A protein surface that mixes hydrocarbon, charge and exposed backbone asks several things of a partner at once: nonpolar groups need cover, and polar groups need replacements for the water they give up. The site considered here, on an MmcQ/YjbR family DNA-binding protein from Bacteroidota, is such a surface, and the binder is a nanobody. No affinity has been measured for any of these designs, and all structures and outcomes are computed predictions.

The target sequence is: MTYEAFKLHALRLPHAWPDFPFNSHTLAVKVGAKVFALTDSLTFDFINLKCKPETSLVLQAKYEGIKPAFHMNKKHWISVYINAGISDALIVSLMQDSYSLVYSTIPKKDISGLQQDSRTLKI

The starting nanobody is: QVQLVESGGGLVQAEGSLRLSCLVSGDVSDILSMGWYRQAPGKQREFVARILDDGFTDYADSVRGRFTISKDNSKKTLYLQMGSLQPEDTAVYYCRLYSTRSYWGQGTQVTVSS

Co-folded model of the target and the binder:
Amino acid sequence: MTYEAFKLHALRLPHAWPDFPFNSHTLAVKVGAKVFALTDSLTFDFINLKCKPETSLVLQAKYEGIKPAFHMNKKHWISVYINAGISDALIVSLMQDSYSLVYSTIPKKDISGLQQDSRTLKI
Amino acid sequence: QVQLVESGGGLVQAEGSLRLSCLVSGDVSDILSMGWYRQAPGKQREFVARILDDGFTDYADSVRGRFTISKDNSKKTLYLQMGSLQPEDTAVYYCRLYSTRSYWGQGTQVTVSS
Repeated sequence: MTYEAFKLHALRLPHAWPDFPFNSHTLAVKVGAKVFALTDSLTFDFINLKCKPETSLVLQAKYEGIKPAFHMNKKHWISVYINAGISDALIVSLMQDSYSLVYSTIPKKDISGLQQDSRTLKI
Repeated sequence: QVQLVESGGGLVQAEGSLRLSCLVSGDVSDILSMGWYRQAPGKQREFVARILDDGFTDYADSVRGRFTISKDNSKKTLYLQMGSLQPEDTAVYYCRLYSTRSYWGQGTQVTVSS
């Protein structure tokens, strides 16, 4: 999977929007105020995705390219390595699962992805 | 420095049409997404429509089938064609651009009279 393909798959999810919360190259794809996919746009070595703890353990046992996320809650987040024999179809499926988990936690009024930034009026 | 300038708002009768434009000025690279949002008085700003870099479009259910988002990359302009306008569409309409930063325009007023 290329970085461009990843961006398009992630951004096509309803109300998904891109943010760069730490620097100009760390892409966070959000729904509401919450991240469901995180990657480095310069290296694109792996994607961090939310995952149920039980599913995370199964995936880690099955795929050497799936590991606990480095800087996130390791119980609920995985790192999916792009060049580790993991199919594009599985990567897309895991992105959709992460989105669904995060989406379920967002109040309906906040789902539109309106964030506070330097030029946005908050209501 | 990137600026978004909306135009094309105004007063229109119900069932009428308007076309909004959003001019992108300044240097921006790697545009990921552009879209339209709106805010009626006393209400939260809400999503209207968006267009991704690959041309994929998405709409709020309340405007689907009535509004069409498009862009002209050569003119650096985003459009919103609004048809079958209703009084409930009355709002300030905002253009938004996502790249490494997100940008908002200042908004253009659309008023639909019955």

Residues are numbered sequentially along each chain, without an antibody numbering scheme. On the target, a helix bearing K7, L8, L11 and R12 runs into a loop from L13 to A16, then a strand with W17 and P18 and another loop with F20 and S24. The nanobody's CDR loops face this stretch, while its framework reaches L114. Each mutant is made from the current lead, initially the starting design, and compared with it.

The first mutant changes D to W at position 58 in CDR2, where the aspartate only grazes target P14. The binder's predicted grip is greatly loosened, and no reliable bound arrangement emerges. So slight a contact does little to explain the loss, though a bulky indole may simply lack room beside the target loop.

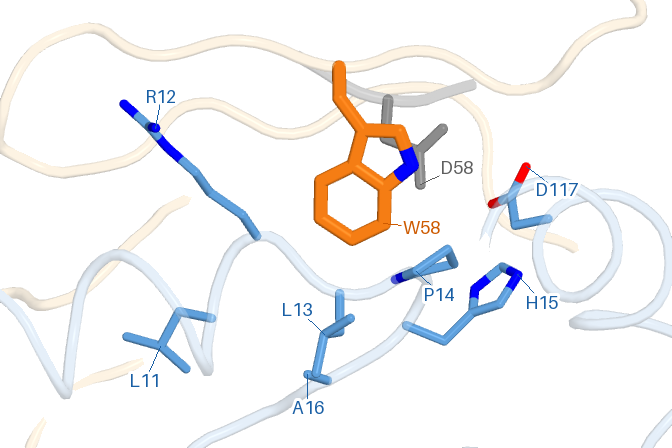
D to W at binder position 58 near target P14 and H15, with the old side chain gray, the new one orange and target residues blue. The close-ups each come from a single predicted structure, whose polar contacts are dashed; the description keeps to bonds found in a majority of the models.

In CDR3, Y98 rests against target W17 and P18. According to the prediction, the mutant with Y to S at position 98 binds worse than the current lead. The serine still touches W17 and hydrogen-bonds to it and to the backbone of P18, but the nanobody shifts. Binder S33 now meets W17 and P18, and binder Y37 meets W17, while binder L52 loses target R12 and binder D54 loses target L8. The new hydrogen bonds apparently do not repay the loss of a broad aromatic face and the weakened contact with the helix.

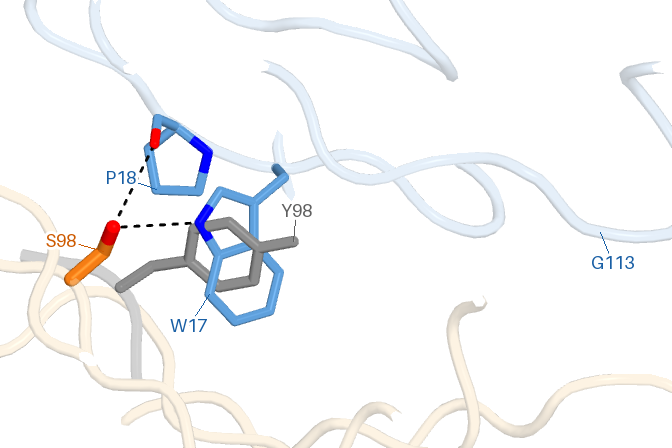
Y to S at binder position 98, with target W17 and P18.

L32 in CDR1 lies against target K7, P18 and F20, bridging the helix and the segment beyond it. When L to A at position 32 is introduced, predicted binding declines steeply. The mutant has no dependable placement on the target, probably because a methyl group cannot fill the nonpolar space that leucine occupies.

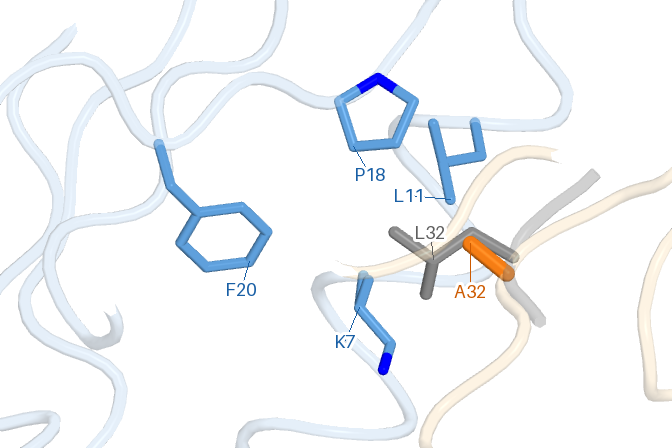
L to A at binder position 32, with target K7, L11, P18 and F20.

The binder is next altered by L to W at position 52, a CDR2 residue that contacts L11 and R12 of the target helix. Its modelled hold becomes far weaker, and no convincing complex forms. Tryptophan is also hydrophobic, but its large, flat ring may not fit where the compact leucine sits.

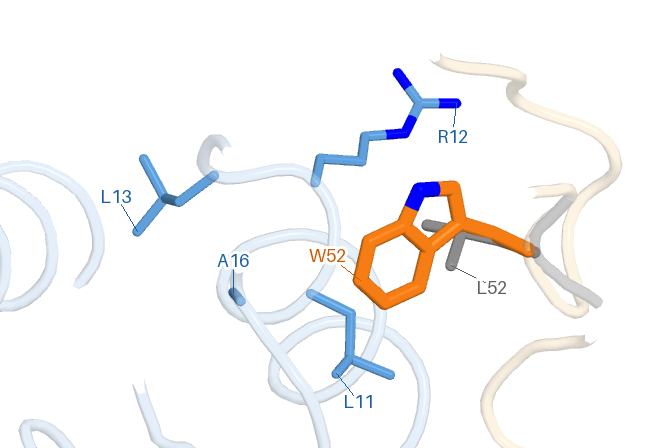
L to W at binder position 52, overlaid on the earlier design's pose, with target L11, R12, L13 and A16.

Nearby in CDR2, F56 lies against target R12. The mutant with F to W at position 56 is predicted to bind better than the current lead. The tryptophan keeps the same partner, and its larger, electron-rich ring plausibly offers the arginine more surface and a stronger cation–π interaction. This mutant becomes the lead.

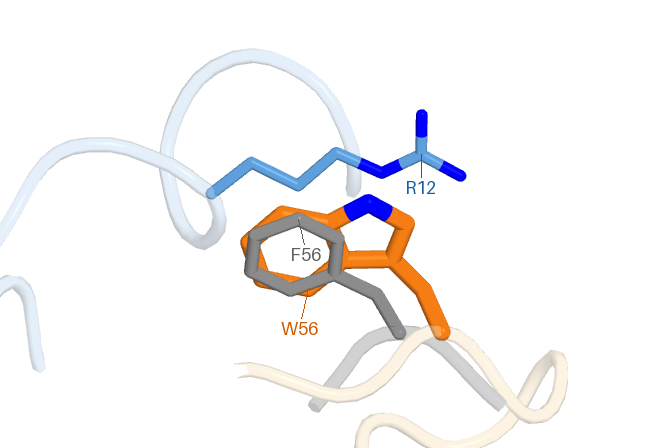
F to W at binder position 56, with target R12.

In this lead, L52 contacts target L11. When Y replaces L at position 52, computed binding falls sharply, and the nanobody finds no well-defined position. As with tryptophan, a rigid aromatic ring seems a poor match for the space against the helix.

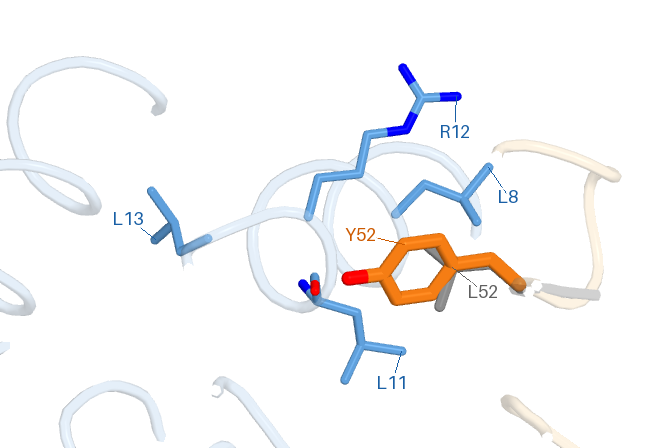
L to Y at binder position 52, overlaid on the earlier design's pose, with target L8, L11, R12 and L13.

The next substitution is D to E at position 53, where the CDR2 aspartate makes no consistent contact with the target. The predicted grip is greatly tightened. E53 forms a salt bridge with target K7, although it also comes near the like charge of target E4, and binder L32 trades its contact with K7 for one with L11. The extra methylene probably brings the carboxylate within reach of the lysine, a gain that appears to outweigh any repulsion. The lead now carries both W56 and E53.

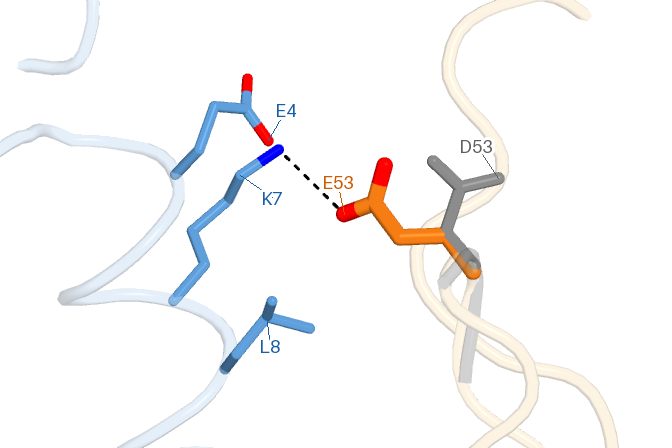
D to E at binder position 53, with target E4, K7 and L8.

L52 now touches target L8, L11 and R12. According to the prediction, the mutant with L to M at position 52 binds far worse than the current lead, and it has no trustworthy binding geometry. Methionine is close to leucine in size, so bulk alone cannot account for all the results here. Taken with the aromatic substitutions, it suggests that the helix favors leucine's particular branched shape.

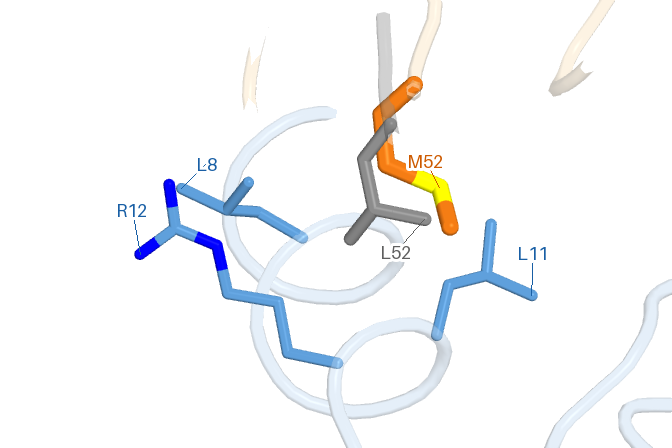
L to M at binder position 52, with target L8, L11 and R12.

R50 in CDR2 hydrogen-bonds to the backbone of target L11, L13 and A16, where the helix gives way to the loop. When R to W at position 50 is introduced, predicted binding drops severely, with no credible docked structure. An indole is uncharged and poor in hydrogen-bond donors, so it presumably cannot satisfy the backbone carbonyls as a guanidinium group does.

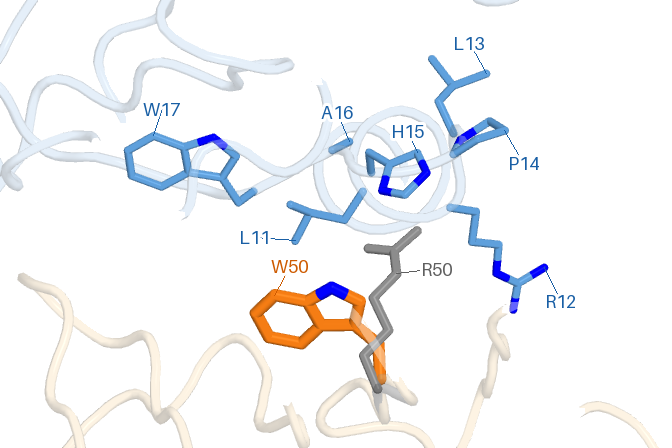
R to W at binder position 50, overlaid on the earlier design's pose, with the target stretch from L11 to W17.

The binder is then altered by R to K at position 50, exchanging the same backbone-binding arginine for another cation. Its computed hold is much loosened, and its placement becomes uncertain. Positive charge appears insufficient: lysine's shorter chain ends in an ammonium group, whereas arginine spreads its donors across a plane that can span separate carbonyls.

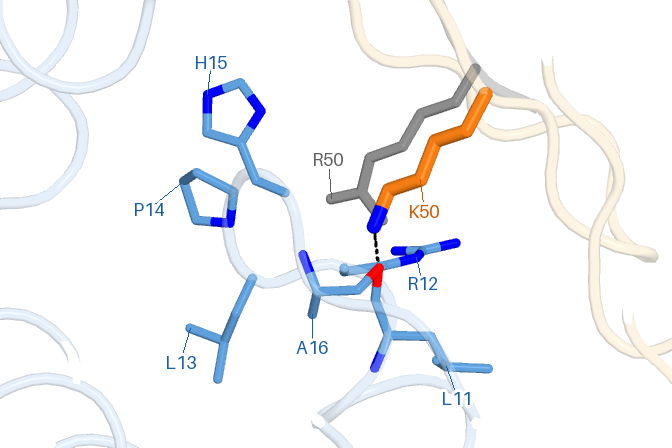
R to K at binder position 50, with the target stretch from L11 to A16.

D54 in CDR2 touches target L8 and forms a salt bridge with target R12. The mutant with D to Q at position 54 is expected to bind far worse than the current lead, and no reliable complex is obtained. Loss of the ion pair is the likely cause, although glutamine is also longer, and this substitution cannot separate charge from length.

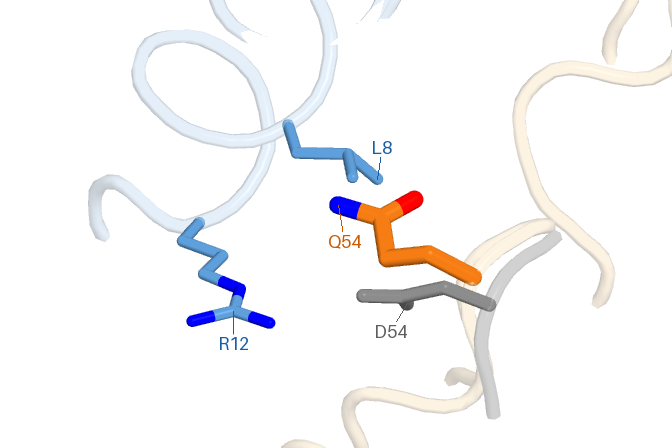
D to Q at binder position 54, overlaid on the earlier design's pose, with target L8 and R12.

In the current lead, L32 contacts target L11, P18 and F20. When P replaces L at position 32, modelled binding declines markedly. The nanobody adopts a different pose, in which the proline has no lasting contact with the target. Like alanine, proline probably lacks the reach to fill this nonpolar space, and it may also distort CDR1.

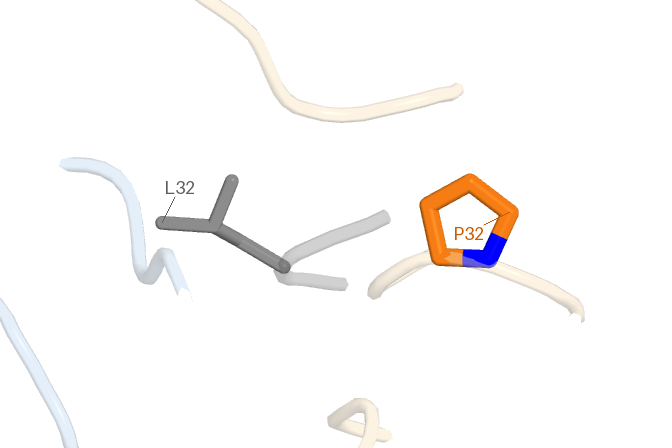
L to P at binder position 32, with the earlier binder overlaid on the mutant's pose and no target residue near enough to draw.

The substitution R to S at position 50 puts a small hydroxyl side chain in place of the arginine that engages the backbone of target L11, L13 and A16. The predicted grip is far weaker. The nanobody sits differently, with S50 hydrogen-bonded to the backbone of target F22. Serine is presumably too short for the original partners, and a bond formed elsewhere does not compensate.

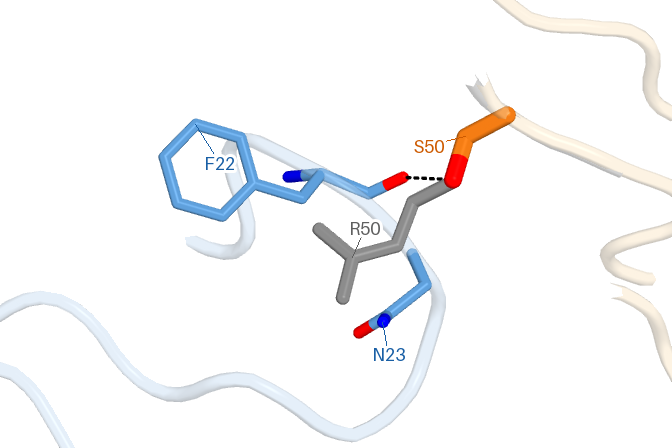
R to S at binder position 50, with the earlier binder overlaid on the mutant's pose and target F22 and N23 drawn.

S33 in CDR1 only brushes target P18. According to the prediction, the mutant with S to M at position 33 binds better than the current lead. The methionine lies against target W17, and binder L32 regains its contact with K7. A flexible, nonpolar chain probably covers part of the indole that serine leaves exposed. M33 joins E53 and W56 in the lead.

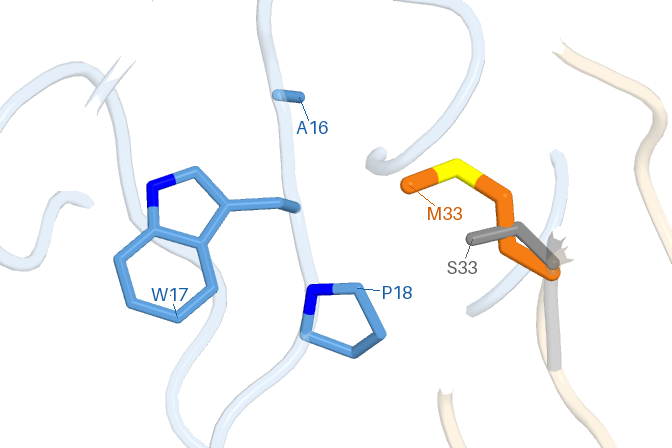
S to M at binder position 33, with target A16, W17 and P18.

R50 retains its hydrogen bonds to the backbone of target L11, L13 and A16 in this lead. When R to G at position 50 is introduced, predicted binding deteriorates greatly, and no settled pose is found. Glycine has no side chain to offer these groups. Its result agrees with those for tryptophan, lysine and serine in pointing to a need for arginine's combination of reach and donor geometry.

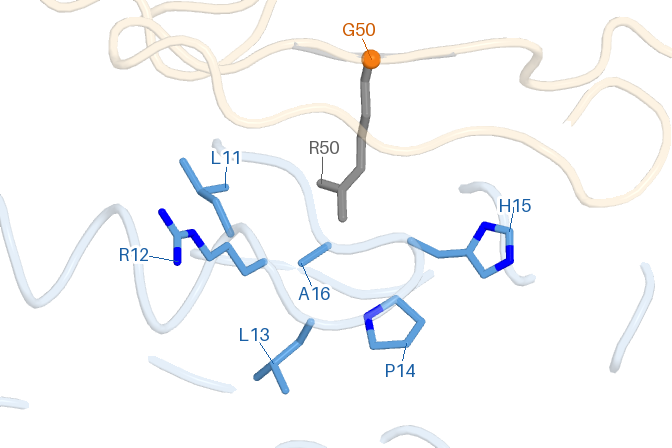
R to G at binder position 50, overlaid on the earlier design's pose, with the target stretch from L11 to A16.

The binder is altered by T to P at position 100, where the CDR3 threonine contacts target F20 and S24. Its modelled hold is much reduced. Proline keeps the contact with F20 but loses S24. That alone hardly explains so large an effect, and the ring's restriction of the CDR3 backbone may contribute.

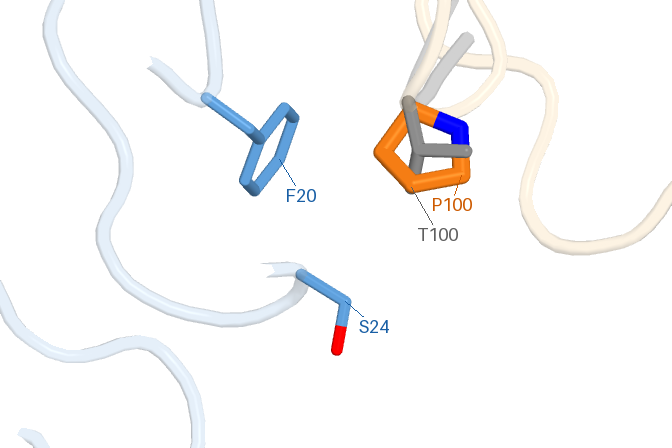
T to P at binder position 100, with target F20 and S24.

The best design overall therefore carries S to M at position 33, D to E at position 53 and F to W at position 56. It is predicted to bind far better than the starting nanobody, through an interface that is modelled with confidence.

Its sequence is: QVQLVESGGGLVQAEGSLRLSCLVSGDVSDILMMGWYRQAPGKQREFVARILEDGWTDYADSVRGRFTISKDNSKKTLYLQMGSLQPEDTAVYYCRLYSTRSYWGQGTQVTVSS

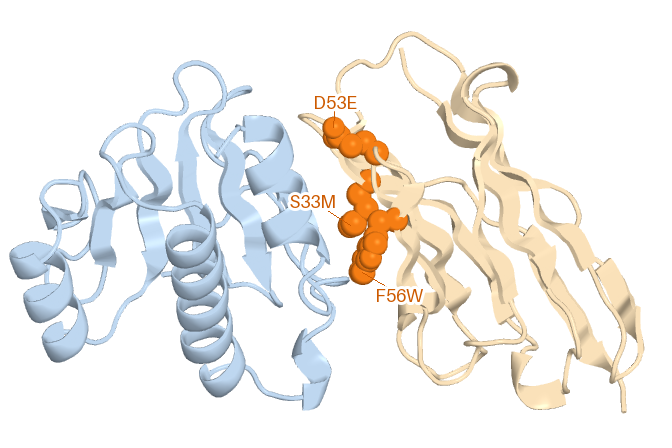
The whole final complex, with the target pale blue, the binder pale orange and the side chains that differ from the start shown as orange spheres.

Against the target helix and the turn after it, the predictions favor a closely specified CDR2. Arginine at binder position 50 serves the backbone of L11, L13 and A16, and leucine at 52 fits against L8, L11 and R12. The target's cations call for a glutamate at 53, long enough to reach K7, and an aspartate at 54 to pair with R12, which a tryptophan at 56 also covers.

Along the adjoining nonpolar surface, the predictions favor leucine at binder position 32 against K7, P18, F20 and L27, methionine at 33 against W17, and tyrosine at 98 over W17 and P18. Threonine at 100 meets F20 and S24. Framework residues Y37, R45 and W104 contact target L114, but their importance is untested.

The predictions disfavor shortening the side chains at 32 and 98, proline at 32 or 100, tryptophan at 58, glutamine at 54, and every replacement tried at 50 and 52, even the conservative ones. They favor keeping these residues as they are and adding reach or surface where a neighboring side chain can meet K7, R12 or W17 with suitable chemistry.